A phenylalanine on a short helix, with valine, isoleucine, tyrosine and several charged residues nearby, marks a site on the archease domain-containing protein from Parvarchaeum. That protein is the target for a 63-residue minibinder built from two helices. Every structure and outcome here is a computational prediction, and none comes from an assay.

Target: MERYILLKDEATADIAFIAYGKNVNQMFENAARAVYDIMINKNKVKGDIPIKFKVSSDSFESLLVKFINKILLYKDYKHIVIPMINVNIKEDYTLYCTAKGEKLTKLKDYFIADVKAVTMHELKIKKRKGLIECKVVLDI

Starting binder: MSEKSKRISRMLERQIRAVEAQIRAVKRKLRKSKDKKERKMYKKQLKALYRKKFRLKIAYWAN

The predicted pose of the binder on its target:
Amino acid sequence: MERYILLKDEATADIAFIAYGKNVNQMFENAARAVYDIMINKNKVKGDIPIKFKVSSDSFESLLVKFINKILLYKDYKHIVIPMINVNIKEDYTLYCTAKGEKLTKLKDYFIADVKAVTMHELKIKKRKGLIECKVVLDI
Amino acid sequence: MSEKSKRISRMLERQIRAVEAQIRAVKRKLRKSKDKKERKMYKKQLKALYRKKFRLKIAYWAN
């Protein structure tokens, strides 16, 4: 199963992806991987900085935005990128994340694009062929 | 997708739409309410409705 695909539009500065999962947790994890891969061109990074956080919302779409924004905050304020992530979403729309991060300075030569933000604009989560997919637009 | 699965999906879609309508109705009542105890009751109802919507959407996607 393909984890995500990139959608490029040379007319804009934005980049989009479609991420897939067999369940909602996996789809969120694959969306996080898409964000990492957009910024860092090095696949086999495990990281050694333990990360735990939670975010809460009242819909899957808003939860996904909060989740991605939290990942971007780690990059912007802690200078940590997250190559490996596990997600557990509860019935009250609380997302529990456990992850391993890596110092951005150790990956500086592989840093190829900076994701500034994620938007609710055009964000869509739907079922397709037994998979859950999301379309996400990122501000670069 | 089987005919049974299609029928279950349509049933779940109807139930999701019903819960969404219930959420809108409780939100309207909450906006009008000024009583502290009544507002707490409506917020509790909304949380229960959002949880029900969550379970329905998971079932819909799993079907």

Each step mutates the reference, the best design so far. That is initially the starting binder, which has no reliably modelled position on the target.

## Step 1: I58N and W61K

Two hydrophobic residues on the binder's second helix, Ile58 and Trp61, turn polar. Neither has known contacts yet. The variant ranks lower and is dropped. Its placement is also uncertain, so no interaction explains the decline.

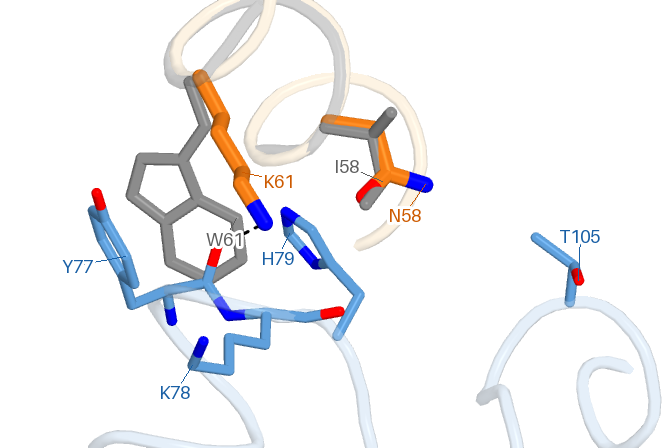
W61K and I58N near target Tyr77, Lys78, His79 and Thr105, with the old binder overlaid on the new pose (old side chains gray, new orange, target blue). Throughout, dashed lines are the polar contacts of just the one model drawn; some don't hold up in repeat predictions, and the text doesn't count them.

## Step 2: W61I

Binder Trp61, still without defined partners, becomes a smaller hydrophobic residue. This too is expected to be a weaker binder. There is no dependable pose to inspect, but greasiness alone may not substitute for the large ring.

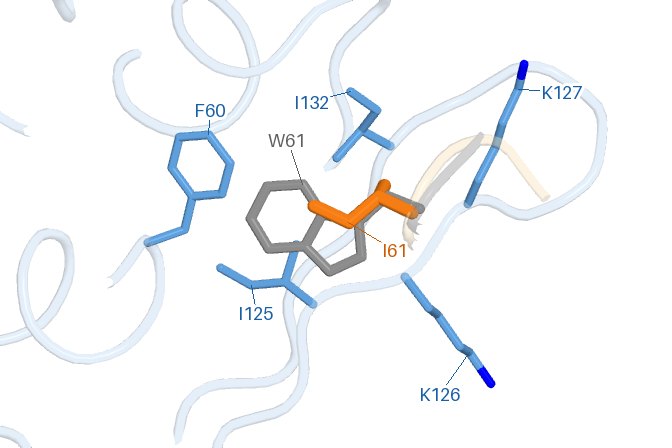
W61I near target Phe60, Ile125 and Lys127, with the old binder overlaid on the new pose.

## Step 3: Y50F and K53A

Binder Tyr50 loses its hydroxyl and Lys53 shrinks to alanine, both from undefined surroundings. The design ranks far higher and becomes the reference. It now docks convincingly: Phe50 rests against target Asp58 and Tyr93, while Ala53 grazes Tyr93. Shedding polar groups may let the helix sit closer, though neither mutation can take sole credit.

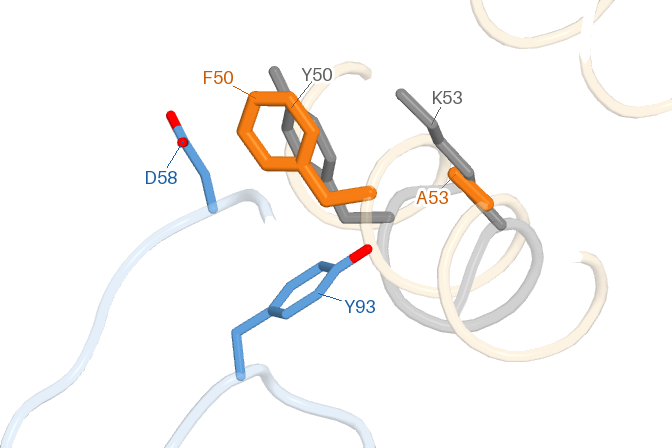
Y50F and K53A beside target Asp58 and Tyr93.

## Step 4: F54R, R55Q and K57Q

Binder Phe54 nestles among target Phe60, Ile89, Lys90, Glu91 and Tyr93. Binder Arg55 forms a salt bridge with Glu91, and Lys57 leans on target Phe60. With all three replaced, the design ranks far lower and no longer docks reliably. Putting a charge in Phe54's largely hydrophobic setting is a plausible cause, but the other mutations may contribute.

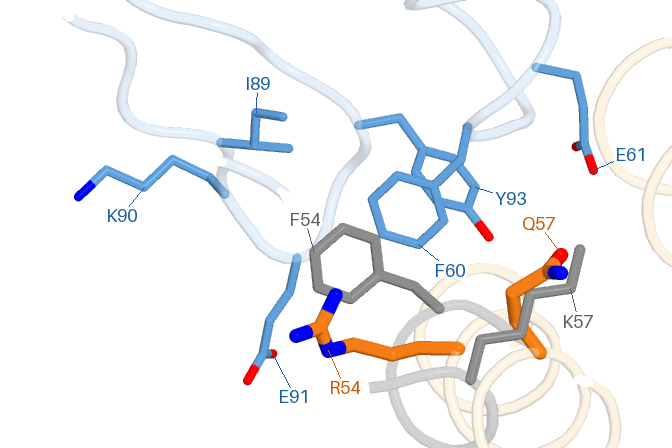
F54R and K57Q with target Phe60, Glu61, Ile89, Glu91 and Tyr93.

## Step 5: R51K

Binder Arg51, which also forms a salt bridge with target Glu91, becomes lysine. The ranking holds about level, and the reference stays. Lys51 hardly reaches Glu91, so this bridge seems dispensable, perhaps because Arg55 already pairs with that glutamate.

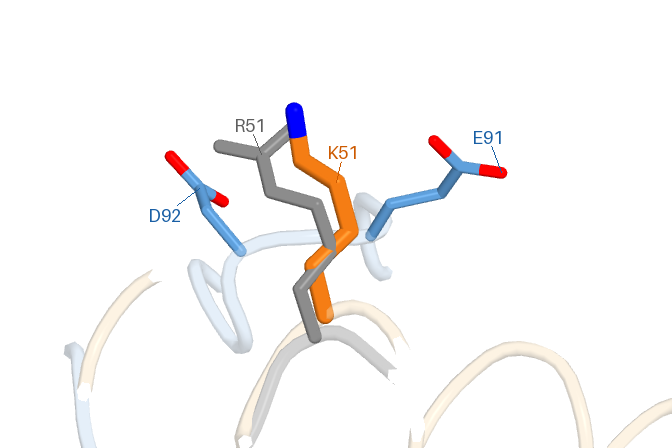
R51K beside target Glu91 and Asp92.

## Step 6: F54D

Aspartate replaces the binder ring that lies among target Phe60, Ile89, Lys90, Glu91 and Tyr93. The result is expected to be a far weaker binder, and its placement becomes uncertain. This single mutation isolates position 54. Like arginine, aspartate probably pays heavily for leaving water and cannot replace the ring's packing.

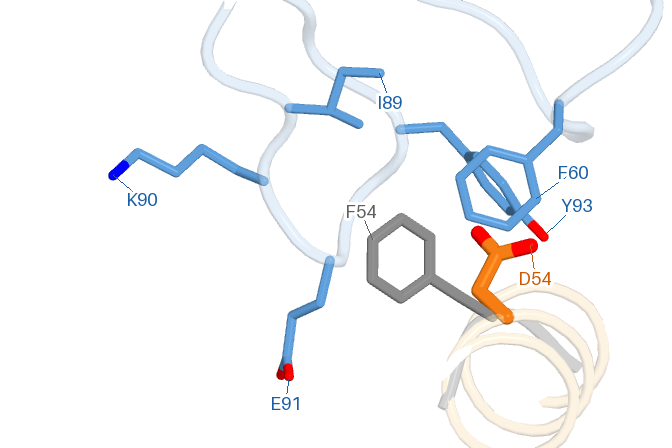
F54D with target Phe60, Ile89, Glu91 and Tyr93, the variant overlaid on the earlier design's pose.

## Step 7: I58Y

Binder Ile58, which touches target Phe60, grows into a tyrosine. The variant ranks lower. Tyr58 finds no lasting partner, and binder Trp61 loses its contact with target Lys127, suggesting that the bulkier residue unsettles its neighbor.

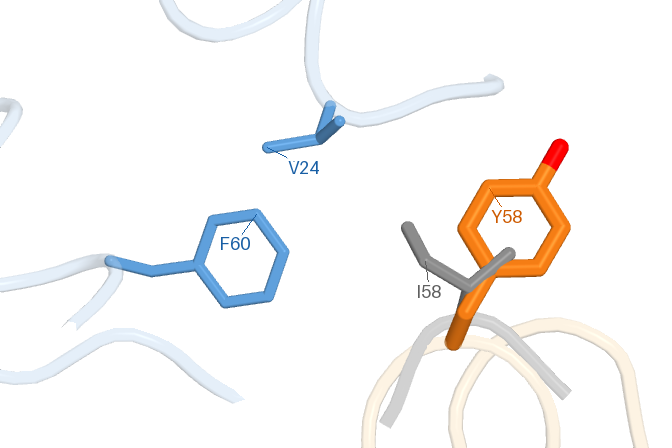
I58Y near target Val24 and Phe60.

## Step 8: F50Y, R55Y and I58Q

These mutations alter the binder's Phe50 against target Asp58 and Tyr93, its Arg55 bridge to Glu91, and its Ile58 against Phe60. Together they rank far lower, with no trustworthy pose. Two nonpolar contacts gain polar groups while a charge pair disappears, and the effects cannot be separated.

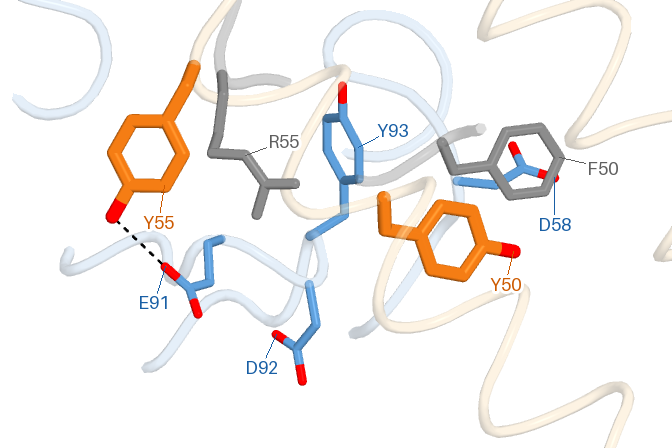
F50Y and R55Y near target Asp58, Glu91 and Tyr93.

## Step 9: R55K

Lysine stands in for binder Arg55, the partner of target Glu91. Predicted binding is about unchanged, and arginine is retained. Lys55 keeps the salt bridge and lies against the glutamate, so either positive side chain appears to serve.

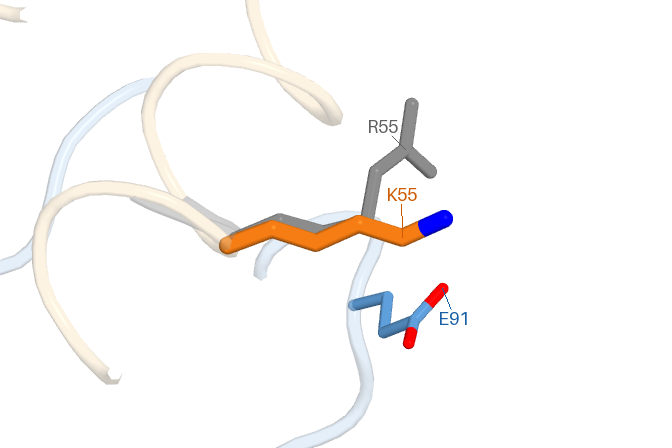
R55K beside target Glu91.

## Step 10: F50L

Binder Phe50, against target Asp58 and Tyr93, becomes leucine. The design ranks higher and takes over as the reference. Leu50 touches the same two residues, so the contacts alone don't explain the gain. A compact nonpolar side chain may fit better, and leucine also favors helices.

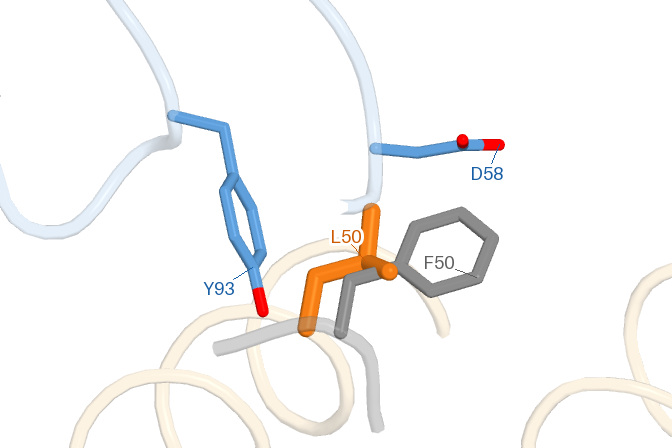
F50L beside target Asp58 and Tyr93.

## Step 11: K4E, L50Y and K57L

Binder Lys4 has no stable target contact, Leu50 meets target Asp58 and Tyr93, and Lys57 rests on target Phe60 while bridging to Glu61. Mutating all three gives a design expected to be a weaker binder. Tyr50 adds a hydrogen bond to Asp58, and Arg51 now packs against Glu91. Leu57 keeps the Phe60 contact without the bridge, and Glu4 stays off the target. A new hydrogen bond evidently does not guarantee a gain.

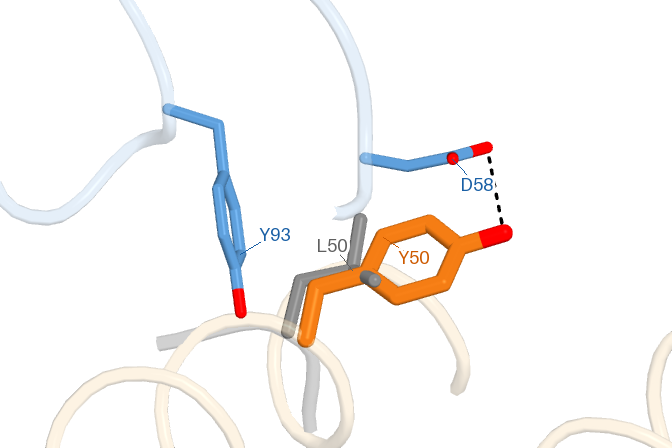
L50Y beside target Asp58 and Tyr93.

## Step 12: K27N, K57F and Y60N

Binder Lys27, on the first helix, forms a salt bridge with target Asp58, and Lys57 contacts target Phe60 and Glu61. Binder Tyr60 lies along target Lys127 and shares a backbone hydrogen bond with it. The triple mutant ranks far lower.

Both asparagines only brush their partners. Phe57 still meets target Phe60, but binder Ile58 no longer does. A backbone hydrogen bond from Asn63 to Lys127 and packing of Arg51 on Glu91 apparently cannot offset the losses.

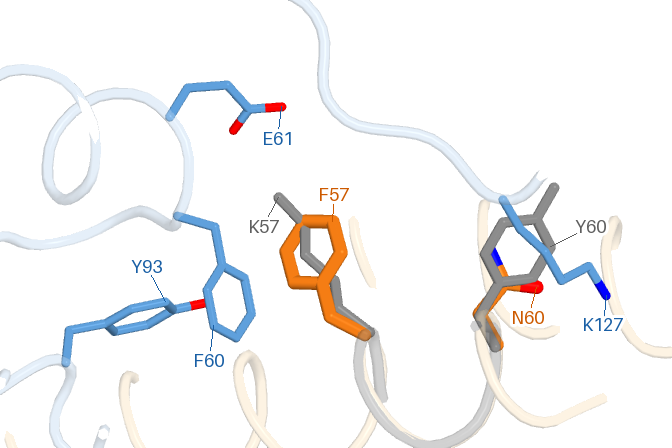
K57F and Y60N with target Phe60, Glu61, Tyr93 and Lys127.

## Step 13: W61V

Binder Trp61 spans target Val24, Phe60, Ile125, Lys127 and Ile132. With valine there, the design is expected to be a far weaker binder and loses its well-defined pose. A small side chain probably cannot cover this broad hydrophobic patch, consistent with the earlier isoleucine and lysine variants.

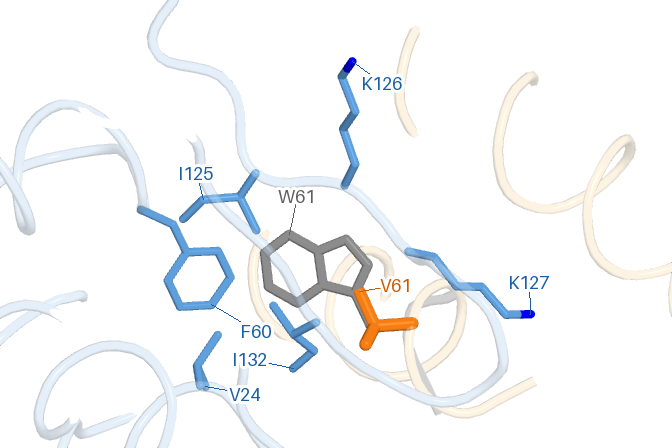
W61V with target Val24, Phe60, Ile125, Lys127 and Ile132.

## Step 14: E38K, L50Y and K57L

Binder Glu38 makes no steady target contact, while Leu50 touches target Asp58 and Tyr93, and Lys57 touches Phe60 and Glu61. This combination ranks lower. Tyr50 hydrogen-bonds to Asp58 and also forms a backbone hydrogen bond with Tyr93, Leu57 stays on Phe60, and Lys38 remains unengaged. The decline echoes step 11, pointing to one or both shared mutations.

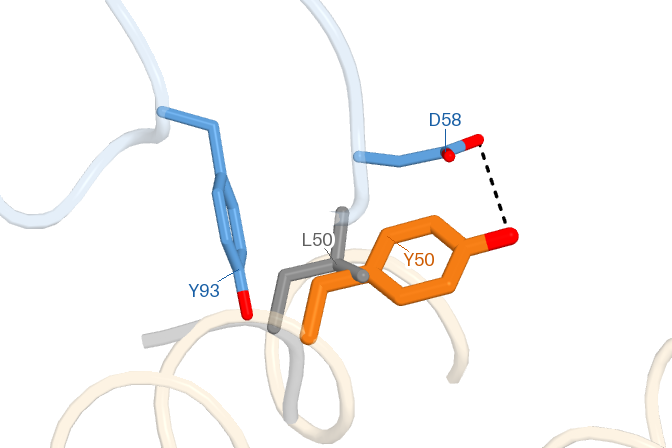
L50Y with target Asp58 and Tyr93.

## Step 15: R55K

Binder Arg55, now both packed against and bridged to target Glu91, becomes lysine in the Leu50 background. The two designs rank about the same, so the reference stands. Lysine preserves both interactions, again suggesting that either long, positive side chain will do.

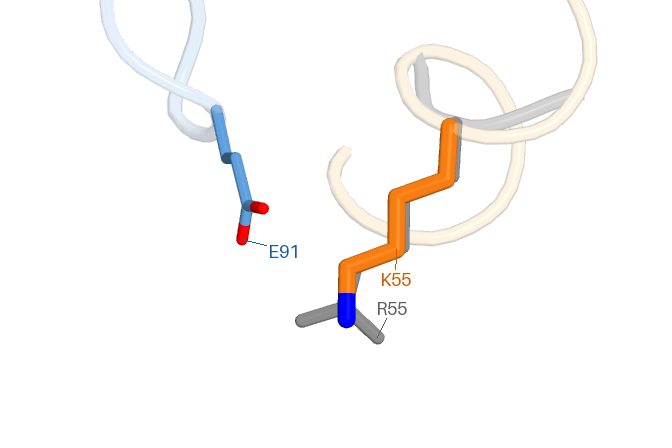
R55K with target Glu91.

## Step 16: M1Q, E38K and K57L

Binder Met1 skims target Lys127, Glu38 has no regular partner, and Lys57 contacts target Phe60 and Glu61. The ranking barely moves, and nothing is carried forward. Gln1 and Lys38 make no stable contacts, while Leu57 retains Phe60, so the Glu61 bridge looks expendable. The comparison also makes L50Y the likely liability in steps 11 and 14, perhaps through its bulk or the cost of burying a hydroxyl.

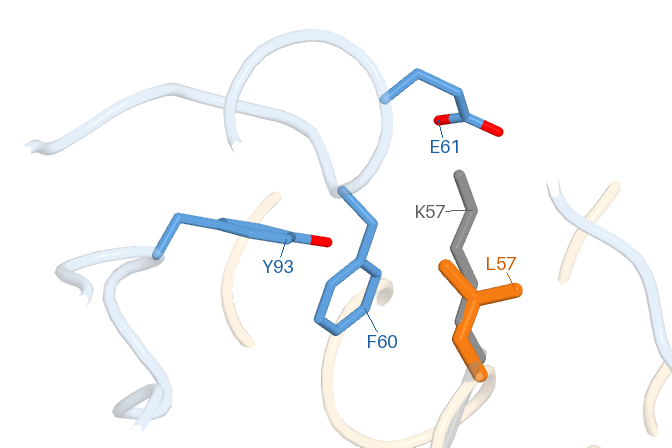
K57L near target Phe60, Glu61 and Tyr93.

## Step 17: L50S and Y60E

Polar residues replace binder Leu50, against target Asp58 and Tyr93, and binder Tyr60, against Lys127. This design ranks far lower. Ser50 keeps only Tyr93, and Glu60 scarcely touches Lys127 despite their opposite charges. Lost packing at either or both positions is the likely cost.

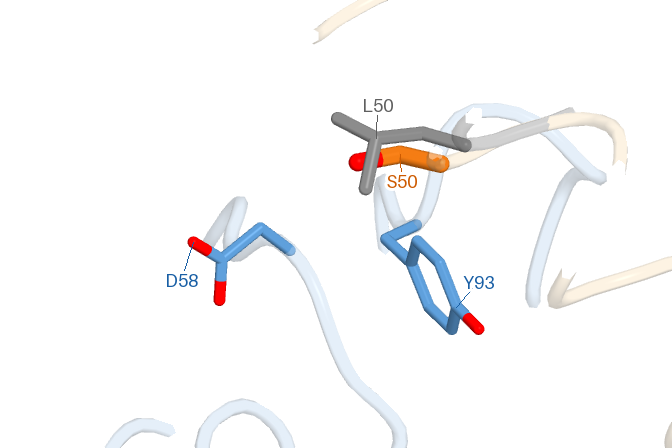
L50S beside target Asp58 and Tyr93.

## Step 18: S9D

On the binder's first helix, Ser9 hydrogen-bonds to target Lys127. Changing it to aspartate gives what is expected to be a stronger binder, and a new reference. The hydrogen bond becomes a salt bridge, probably adding charge attraction where the geometry already suits it, while Tyr60 stays in place.

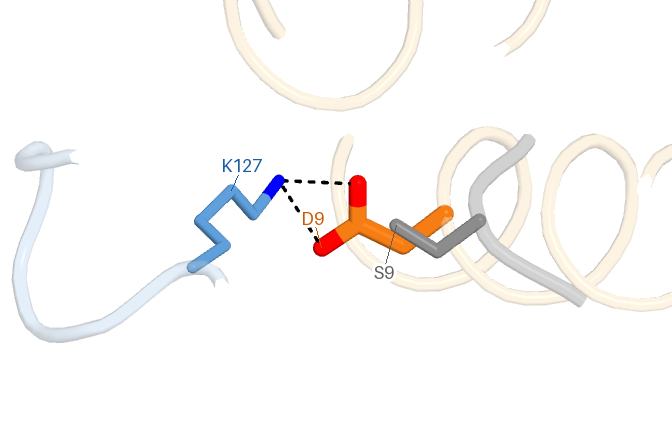
S9D beside target Lys127.

## Step 19: A48V, A53R and K57L

Binder Ala48 has no steady target contact, Ala53 grazes target Tyr93, and Lys57 in this reference contacts only target Phe60. The variant ranks higher, and all three mutations are kept. Arg53 hydrogen-bonds to Tyr93, Leu57 lies on Phe60, and Val48 stays off the target, while Ile58 loses its Phe60 contact. The new hydrogen bond may help, but no variant isolates it.

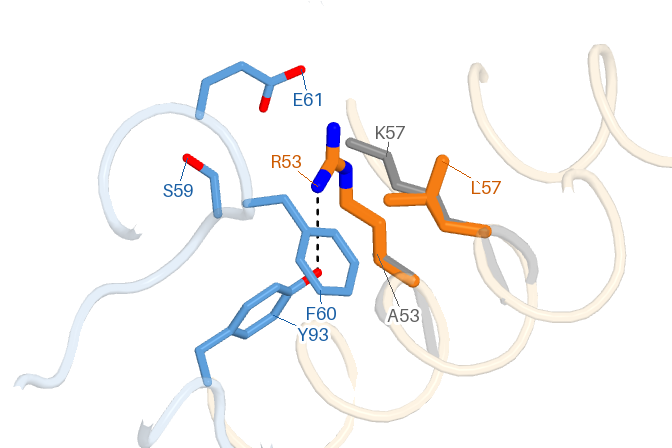
K57L and A53R with target Ser59, Phe60, Glu61 and Tyr93.

## What the target wants

The design from step 19 is the best overall. It ranks far higher than the start, has a confidently predicted interface, and carries S9D, A48V, Y50L, K53R and K57L.

Final binder: MSEKSKRIDRMLERQIRAVEAQIRAVKRKLRKSKDKKERKMYKKQLKVLLRKRFRLLIAYWAN

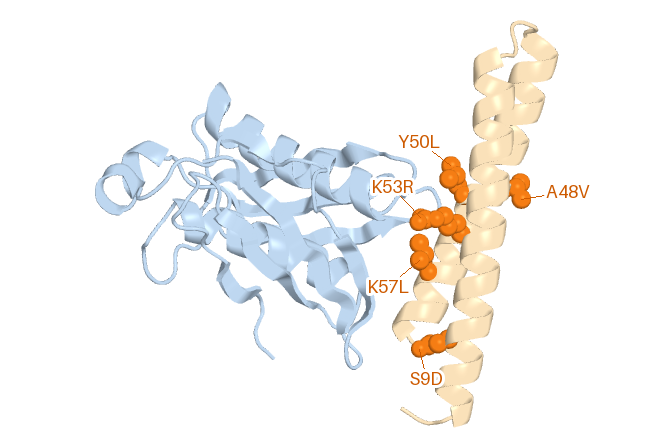
The final complex, with the target pale blue, the binder pale orange and side chains that differ from the start as orange spheres.

The predictions favor two aromatic anchors on the binder's second helix, flanking target Phe60. Phe54 also reaches target Ile89 and Tyr93, and Trp61 covers Val24, Ile125 and Ile132. Around them, leucine is the preferred residue at binder position 50, position 57 accepts leucine or lysine, and Tyr60 against target Lys127 appears worth keeping, though it is never mutated alone.

Around this core, the predictions favor complementary charges: binder Asp9 for target Lys127, and arginine or lysine at 55 for Glu91. The best design also pairs Lys27 with target Asp58 and Arg53 with Tyr93, with less direct evidence for each. They disfavor a charge at binder position 54, a smaller residue at 61, tyrosine at 58 and probably at 50, and giving up close packing for a hoped-for polar interaction.